# Tuning a nanobody against archaeal ribosomal protein eL20

The target, large ribosomal subunit protein eL20 from Archaea: MKAFEVSGQFIESHRKWQPFALEVAAADESAAKEKTLALMGSRHKVKRKNIQIVVVKSLRVEEVTDHAVRHMLEAKK

The starting nanobody (VHH): QVQLQESGGGLVQSGGSLRLSCAASRNISELFRTGWYRQAPGNQRELVASILFEDRIRYVDSVKGRFTISRDIAENTVYLQMNSLNPEDTAVYYCKGEEIRPYRVDEYWGKGTQVTVSS

In silico complex, binder last:
């Protein structure tokens, strides 16, 4: 289990593209992208075609700010 | 293109404080992320603190509780308040800005300002 910051842009109806950045715990970059797409879809009610992932960055546990993600990394270590 | 200029570095005794400033040539509210990195001689450049566009702040563990990052949109400036400094904080401090684009992130760096903490 690794930590990632997944960043990009998304668009809601009648609005311009908005940035996003999420911290996620996942096994690899591919899983991190899928988890991010799911979270963005449920949180913002946007379809995947309206979500553009631009960068996936692995994080050291010291860099993680999301408490749940940090806890998962420490528990799985 | 964004130009970044750091100021506020210098020599300070252990336990002292410094405030770094990073002036930007464009509206910093348009940047995806702004932050401070540092590099001691012989080491890799490392994150110190950053602010995302939503004001989410990240600190490296070694500076938590001692350093405070902030920004002033009206002054177009990012600050790093450094308290309880120790010799291990000695480094060149760089301001970084990030702009998110379709298919890439553009990165901008200042030239750096030296911080030296004497024992």
């Amino acid at each position: 289990m690794k930590a990632f910051e997944v960043s990009g842009q998304f668009i809601e109806s009648h609005r311009k593209w908005q940035p996003f950045a999420l911290e996620v715990a996942a096994a690899d970059e591919s899983a991190a992208k899928e988890k991010t797409l799911a979270l963005m879809g449920s949180r913002h009610k946007v379809k995947r075609k309206n979500i553009q992932i631009v960068v996936v960055k692995s994080l050291r546990v010291e860099e993680v700010t999301d408490h749940a993600v940090r806890h998962m990394l420490e528990a799985k270590k | 293109q964004v130009q970044l200029q750091e100021s506020g570095g210098g020599l300070v005794q252990s336990g002292g404080s410094l405030r770094l400033s990073c002036a930007a040539s464009r509206n910093i509210s348009e940047l995806f992320r702004t932050g401070w990195y540092r590099q001691a001689p012989g080491n890799q450049r490392e994150l110190v603190a950053s602010i995302l566009f939503e004001d989410r702040i990240r600190y490296v563990d070694s500076v938590k509780g001692r350093f405070t990052i902030s920004r002033d949109i009206a002054e177009n400036t990012v600050y790093l308040q450094m308290n309880s400094l120790n010799p291990e904080d000695t480094a060149v401090y760089y301001c970084k800005g990030e702009e998110i684009r379709p298919y890439r992130v553009d990165e901008y760096w200042g030239k750096g300002t030296q911080v030296t903490v004497s024992s």

The site is mainly a surface of strands, with an aromatic and nonpolar patch at target Pro19, Phe20 and Ala21 and acidic residues nearby. At the start, binder Phe32, Leu52 and Phe53 cover that patch, Arg33 and Arg58 pair with target glutamates, and CDR3 lies against target Gln9, Gln52 and Val54.

The structures here are modeled, so every effect on binding is a prediction, not a measurement. Numbering runs sequentially along each chain, without an antibody scheme. Each variant is built on the incumbent, the best design so far, and compared with it.

## F32W

If only improvements are worth making, does F32W qualify? It doesn't; predicted binding goes down. In CDR1, Phe32 rests on target Ser7, Pro19, Phe20 and Ala21. Tryptophan loses Ala21, as does binder Leu52, suggesting that the larger ring disturbs the fit around it.

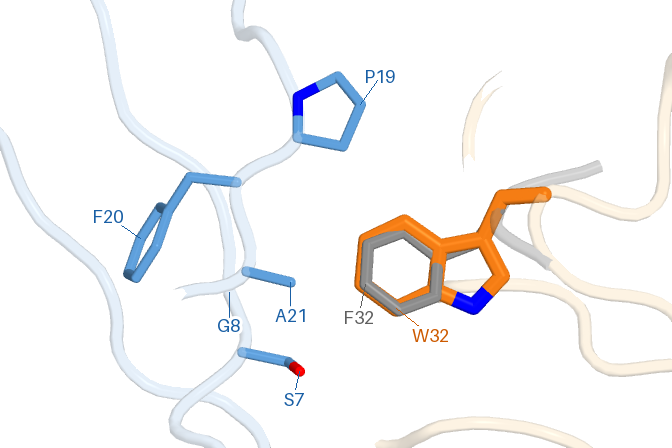
F32W beside target Ser7, Pro19, Phe20 and Ala21, with the old side chain gray, the new one orange and target residues blue. Each close-up shows one of several predicted models, with close polar atoms joined by dashes; some don't hold up in repeat predictions, and the text doesn't count them.

## L52I

Does L52I outperform the incumbent? No, it is predicted to underperform. Leu52 in CDR2 sits against target Ala21, whereas isoleucine only grazes Ala21 and Glu5. Binder Phe53 picks up Ala21, but Phe32 loses target Pro19 and Asp61 loses target Glu62. The altered branching may shift how the nanobody sits.

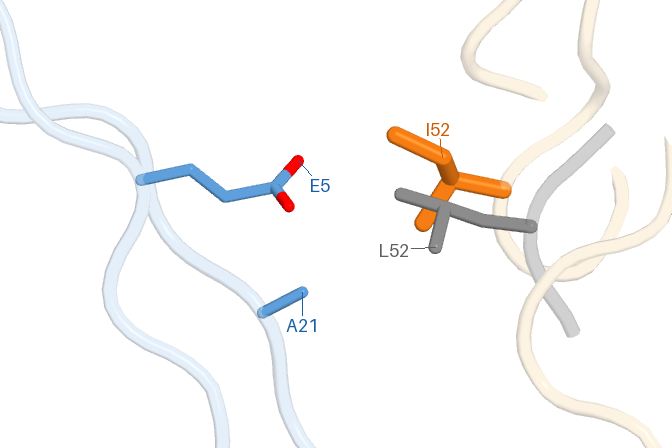
L52I with target Glu5 and Ala21.

## R58S/I100L

Is R58S/I100L at least as good as the incumbent? No, its predicted binding falls far short. Arg58 in CDR2 forms salt bridges with target Glu5 and Glu23, and Ile100 in CDR3 lies on target Gly8, Gln9 and Val54. The variant has no reliable modeled placement, and either mutation could be responsible.

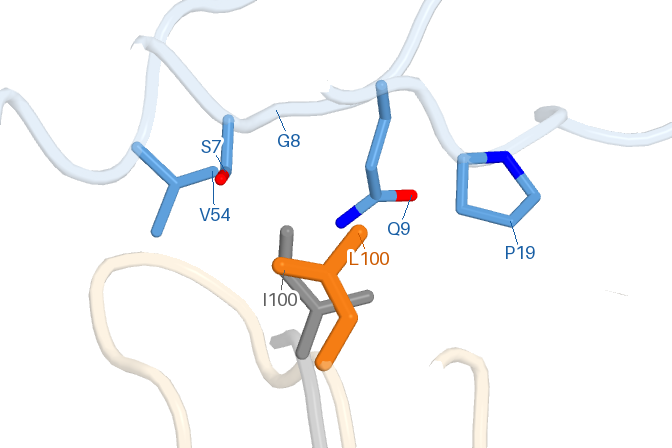
I100L near target Gly8, Gln9 and Val54.

## L52T/E54D/D55G

Does L52T/E54D/D55G damage the interface? No, it is predicted to benefit binding, and it becomes the incumbent. In CDR2, Thr52 and Asp54 only brush target Ala21, and position 55 makes no steady contact before or after. Binder Ile100 also loses target Gln9. The contacts don't explain the gain, though glycine may ease the loop's turn.

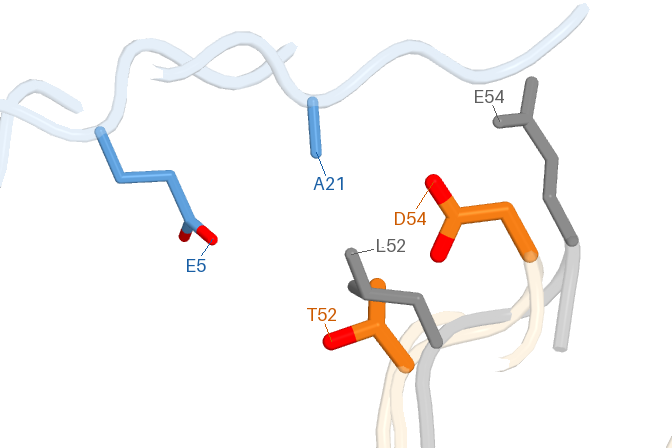
L52T and E54D near target Glu5 and Ala21.

## F32Y/F53Y/P102Y

Would F32Y/F53Y/P102Y strengthen the grip on the target? No, the predicted grip is far weaker. Binder Phe32 and Phe53 share the patch around target Pro19, while Pro102 in CDR3 skims target Gln9 and Gln52. With the tyrosines, no trustworthy binding mode emerges. Burying hydroxyls on the patch could be costly, but no single mutation can be blamed.

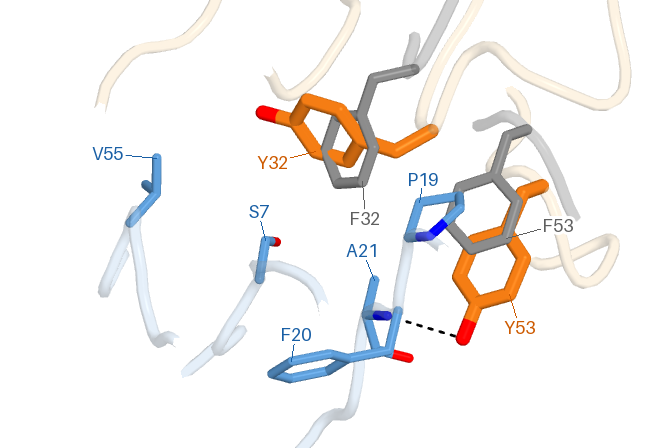
F32Y and F53Y around target Ser7, Pro19, Phe20 and Ala21.

## R33K/T52G

Does R33K/T52G qualify as an improvement? It doesn't; computed binding declines. Lysine preserves the salt bridge from CDR1 position 33 to target Glu5, while Gly52 gives up threonine's light touch on target Ala21. Binder Arg56 loses its hydrogen bond to the Ala21 backbone, and Arg58 its packing on target Glu63, so CDR2 may have loosened.

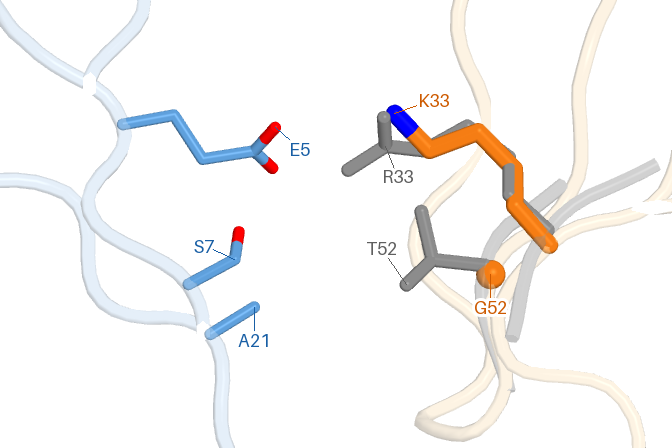
R33K and T52G with target Glu5, Ser7 and Ala21.

## R58N/P102R

Does R58N/P102R outperform the incumbent? No, it is expected to bind less well. Asn58 keeps a hydrogen bond to the backbone of target Glu63 but drops the salt bridges to Glu5 and Glu23. Binder Arg102 reaches target Trp17 and adds a backbone hydrogen bond to Gln52. Lost charge pairing may outweigh those gains, though the two effects can't be separated.

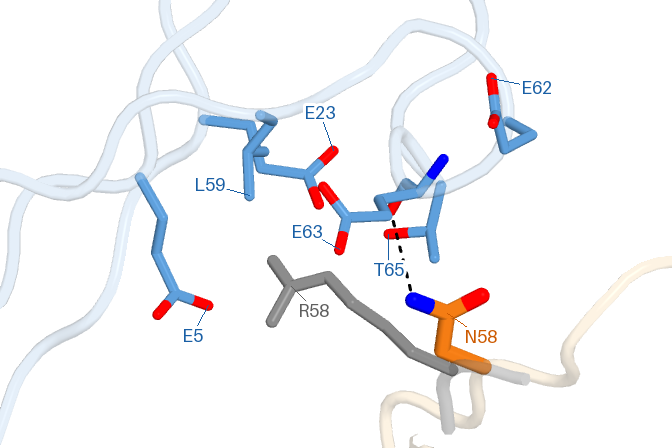
R58N among target Glu5, Glu23, Glu63 and Thr65.

## P102L

Does P102L clear the bar set by the incumbent? Yes, its predicted binding surpasses it, and Leu102 is carried forward. Proline hardly reaches target Gln9 and Gln52, whereas leucine settles against Trp17 and Gln52. Binder Ile100 and Arg101 also gain backbone hydrogen bonds to target Gln9. Leucine probably both covers the tryptophan's nonpolar surface and frees the CDR3 backbone from proline's constraint.

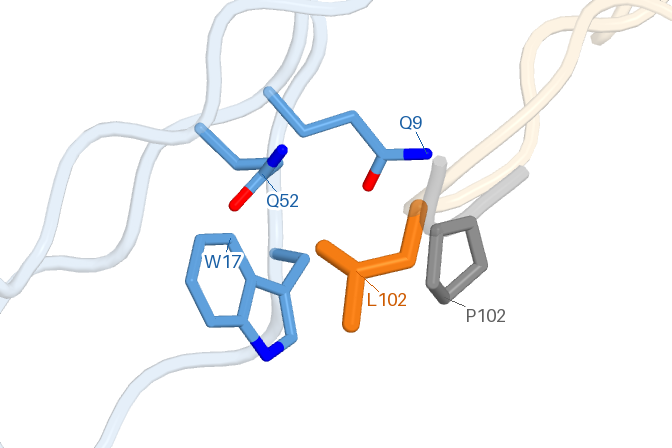
P102L beside target Gln9, Trp17 and Gln52.

## R56K/V105I

Does R56K/V105I harm the interface? No, predicted binding holds about level, and the incumbent stays. In CDR2, Arg56 now pairs with target Glu5 and hydrogen-bonds to Thr65 and the Ala21 backbone; lysine merely grazes target Glu23 and Thr65. In CDR3, the larger Ile105 firms up a faint contact with target Val55. The changes may cancel, or neither may matter much.

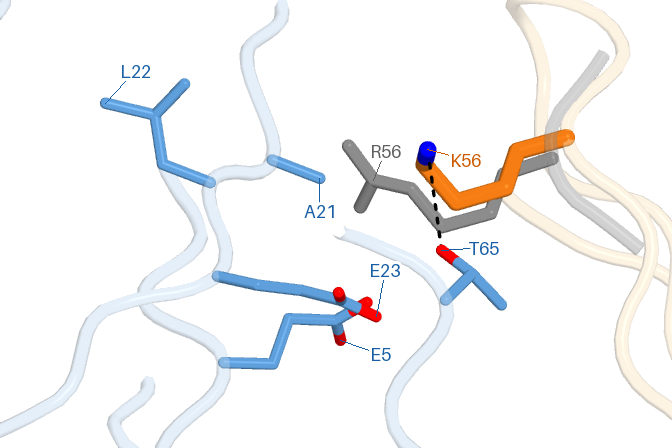
R56K near target Glu5, Ala21, Glu23 and Thr65.

## I57A/L102P

Would I57A/L102P tighten the nanobody's hold? No, it weakens the predicted hold greatly. Position 57 in CDR2 only brushes target Thr65 with either side chain, but proline at 102 gives up the packing on target Trp17 and Gln52. Undoing P102L probably accounts for part of the drop. Ala57 may contribute too, since neighboring Arg56 loses contacts with target Glu23 and Thr65.

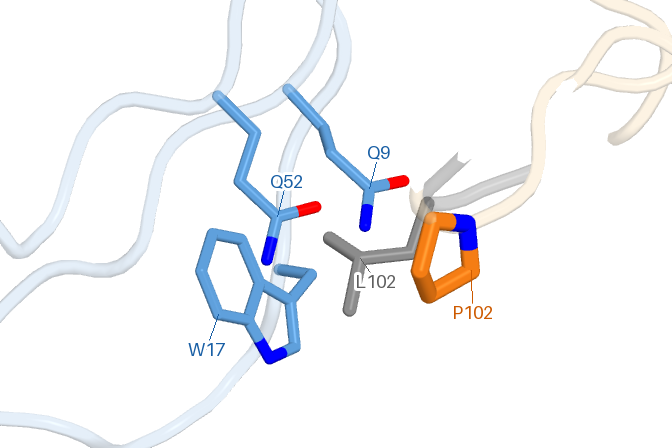
L102P with target Gln9, Trp17 and Gln52.

## F32Y/R33N/Y103W

With room only for improvements, does F32Y/R33N/Y103W make the cut? It doesn't; predicted binding drops steeply. The mutations add a hydroxyl to the ring on target Pro19, remove a positive partner of target Glu5, and enlarge the CDR3 ring on target Gln52. The resulting complex is too uncertain to interpret. Both variants containing Tyr32 have fared badly, but neither isolates it.

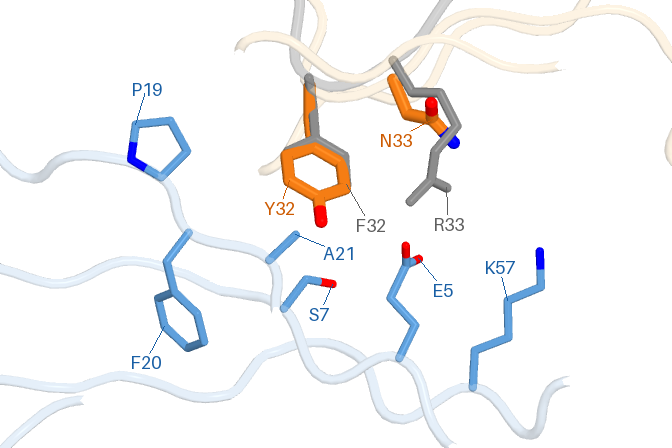
F32Y and R33N near target Glu5, Ser7, Pro19 and Ala21.

## R33H/R101K/L102D

Does R33H/R101K/L102D bind better than the incumbent? No, it is predicted to underperform by a wide margin. His33 offers target Glu5 a hydrogen bond in place of a salt bridge. Lys101 loses the backbone bond to target Gln9, and Asp102 leaves target Trp17 and Gln52. A short, charged side chain seems a poor substitute for leucine there, although all three mutations weaken contacts.

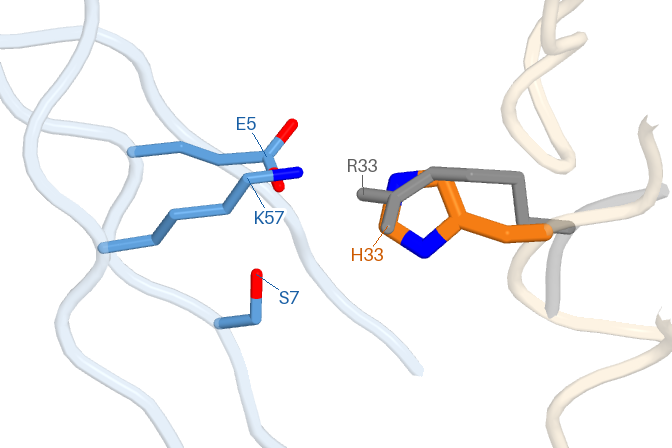
R33H with target Glu5, Ser7 and Lys57.

## D54L/R101F/R104Q

Does D54L/R101F/R104Q at least match the incumbent? No, modeled binding falls well below it. Binder Asp54 and Arg104 lie at the fringe, near target Ala21 and Val54 respectively, and Arg101 bonds to target Gln9 through its backbone. The variant cannot be placed with confidence. Replacing these charged residues might reshape the loops, but such sparse contacts don't explain so large a loss.

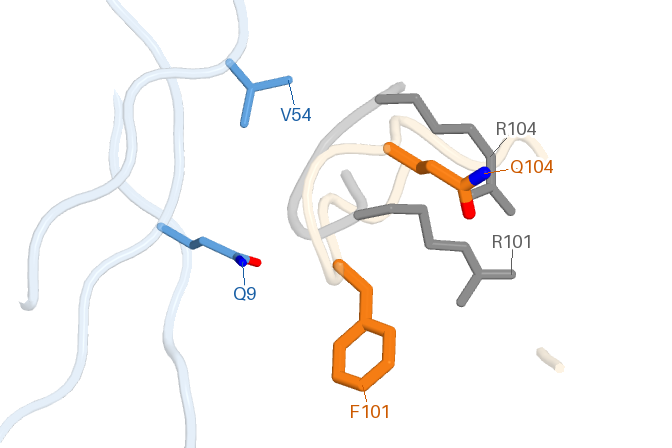
R101F and R104Q near target Gln9 and Val54.

## R33G/R56K

Does R33G/R56K damage the interface? Yes, predicted binding suffers badly. Both arginines pair with target Glu5; Gly33 makes no steady contact, and Lys56 only rests on target Thr65. Binder Phe32 also slips off target Ala21. Since R56K was tolerated alongside V105I, suspicion falls on Gly33, or on removing both partners of Glu5 together.

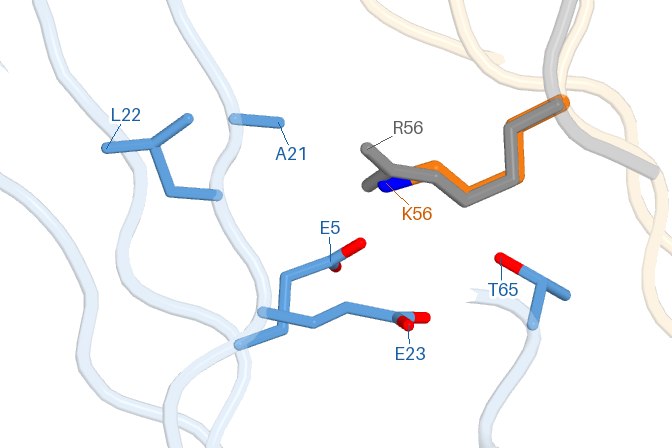
R56K among target Glu5, Ala21, Glu23 and Thr65.

## F32E/R33K/R58K

Would F32E/R33K/R58K give a firmer grip? No, the computed grip is much weaker, and no dependable arrangement of the complex appears. The lysines preserve positive charge where arginines met target Glu5 and Glu23. Glu32, however, replaces the ring on target Pro19 and Ala21 with a carboxylate. That is the most drastic change in chemistry and a plausible cause, though it isn't tested alone.

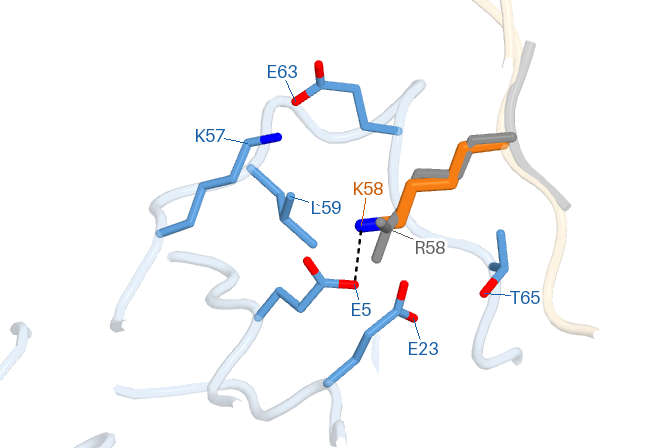
R58K near target Glu5, Glu23, Lys57 and Glu63.

## T52L/R58V

If only gains in binding count, does T52L/R58V qualify? It qualifies; predicted binding goes up, and it becomes the incumbent. The restored Leu52 lightly touches target Glu5 and Ala21. Val58 gives up arginine's salt bridges, and its closeness to the like-charged target Lys57, while keeping contact with target Glu63. Binder Arg56 also loses its bridge to Glu5.

In exchange, the framework engages: binder Leu47 meets target Glu63, Val60 meets target Glu62, and the Asp61 backbone hydrogen-bonds to Glu62. A compact nonpolar residue at 58 may permit this closer approach, but the credit belongs to the pair of mutations.

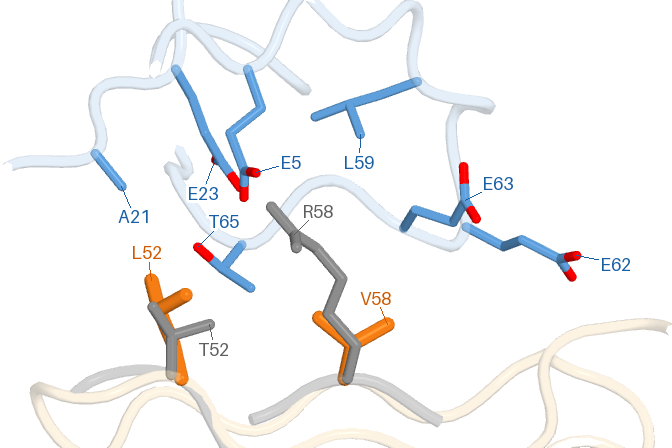
R58V and T52L with target Glu5, Ala21, Glu62 and Glu63.

## F32K

Does F32K outperform the incumbent? No, it is predicted to bind far worse. Phe32 covers target Ser7, Pro19 and Ala21, and with lysine there the nanobody has no convincing position on the target. This single mutation suggests that the patch needs a flat, nonpolar partner rather than a flexible, charged one.

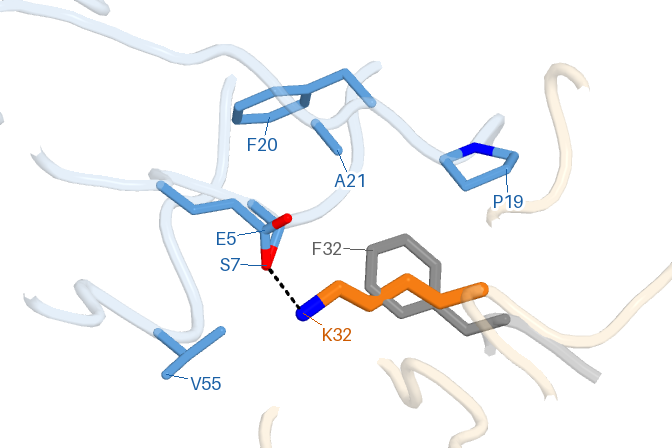
F32K beside target Ser7, Pro19, Phe20 and Ala21.

## What this target wants from a binder

The best design overall carries E54D/D55G/R58V/P102L, with position 52 back to leucine. Its predicted binding is far better than the starting nanobody's, and its interface is modeled with confidence.

Its sequence: QVQLQESGGGLVQSGGSLRLSCAASRNISELFRTGWYRQAPGNQRELVASILFDGRIVYVDSVKGRFTISRDIAENTVYLQMNSLNPEDTAVYYCKGEEIRLYRVDEYWGKGTQVTVSS

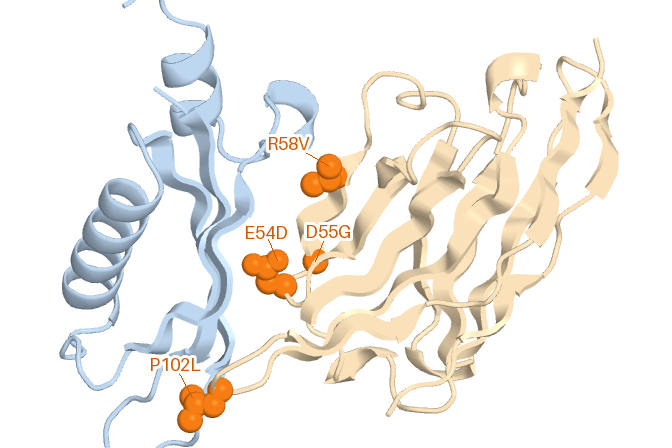
The whole final complex, with the target pale blue, the binder pale orange and side chains that differ from the start as orange spheres.

The predictions favor phenylalanine at binder position 32, with Phe53 beside it on the patch around target Pro19. They also favor keeping Arg33 opposite target Glu5, although it is only ever changed alongside other residues. Leucine at 102 is the clearest single gain, covering target Trp17 and Gln52 while binder Ile100 and Arg101 hold CDR3 against the strands.

Salt bridges from position 58 appear dispensable when valine, paired with Leu52, accompanies framework contact with target Glu62 and Glu63. Variants with serine, asparagine or lysine at 58 all fare worse, each with other mutations present. Asp54 and Gly55 belong to the favored design, but their individual roles are unresolved.

The predictions argue for avoiding larger or charged residues at 32, isoleucine at 52 and proline at 102, and for never leaving target Glu5 without a positive partner.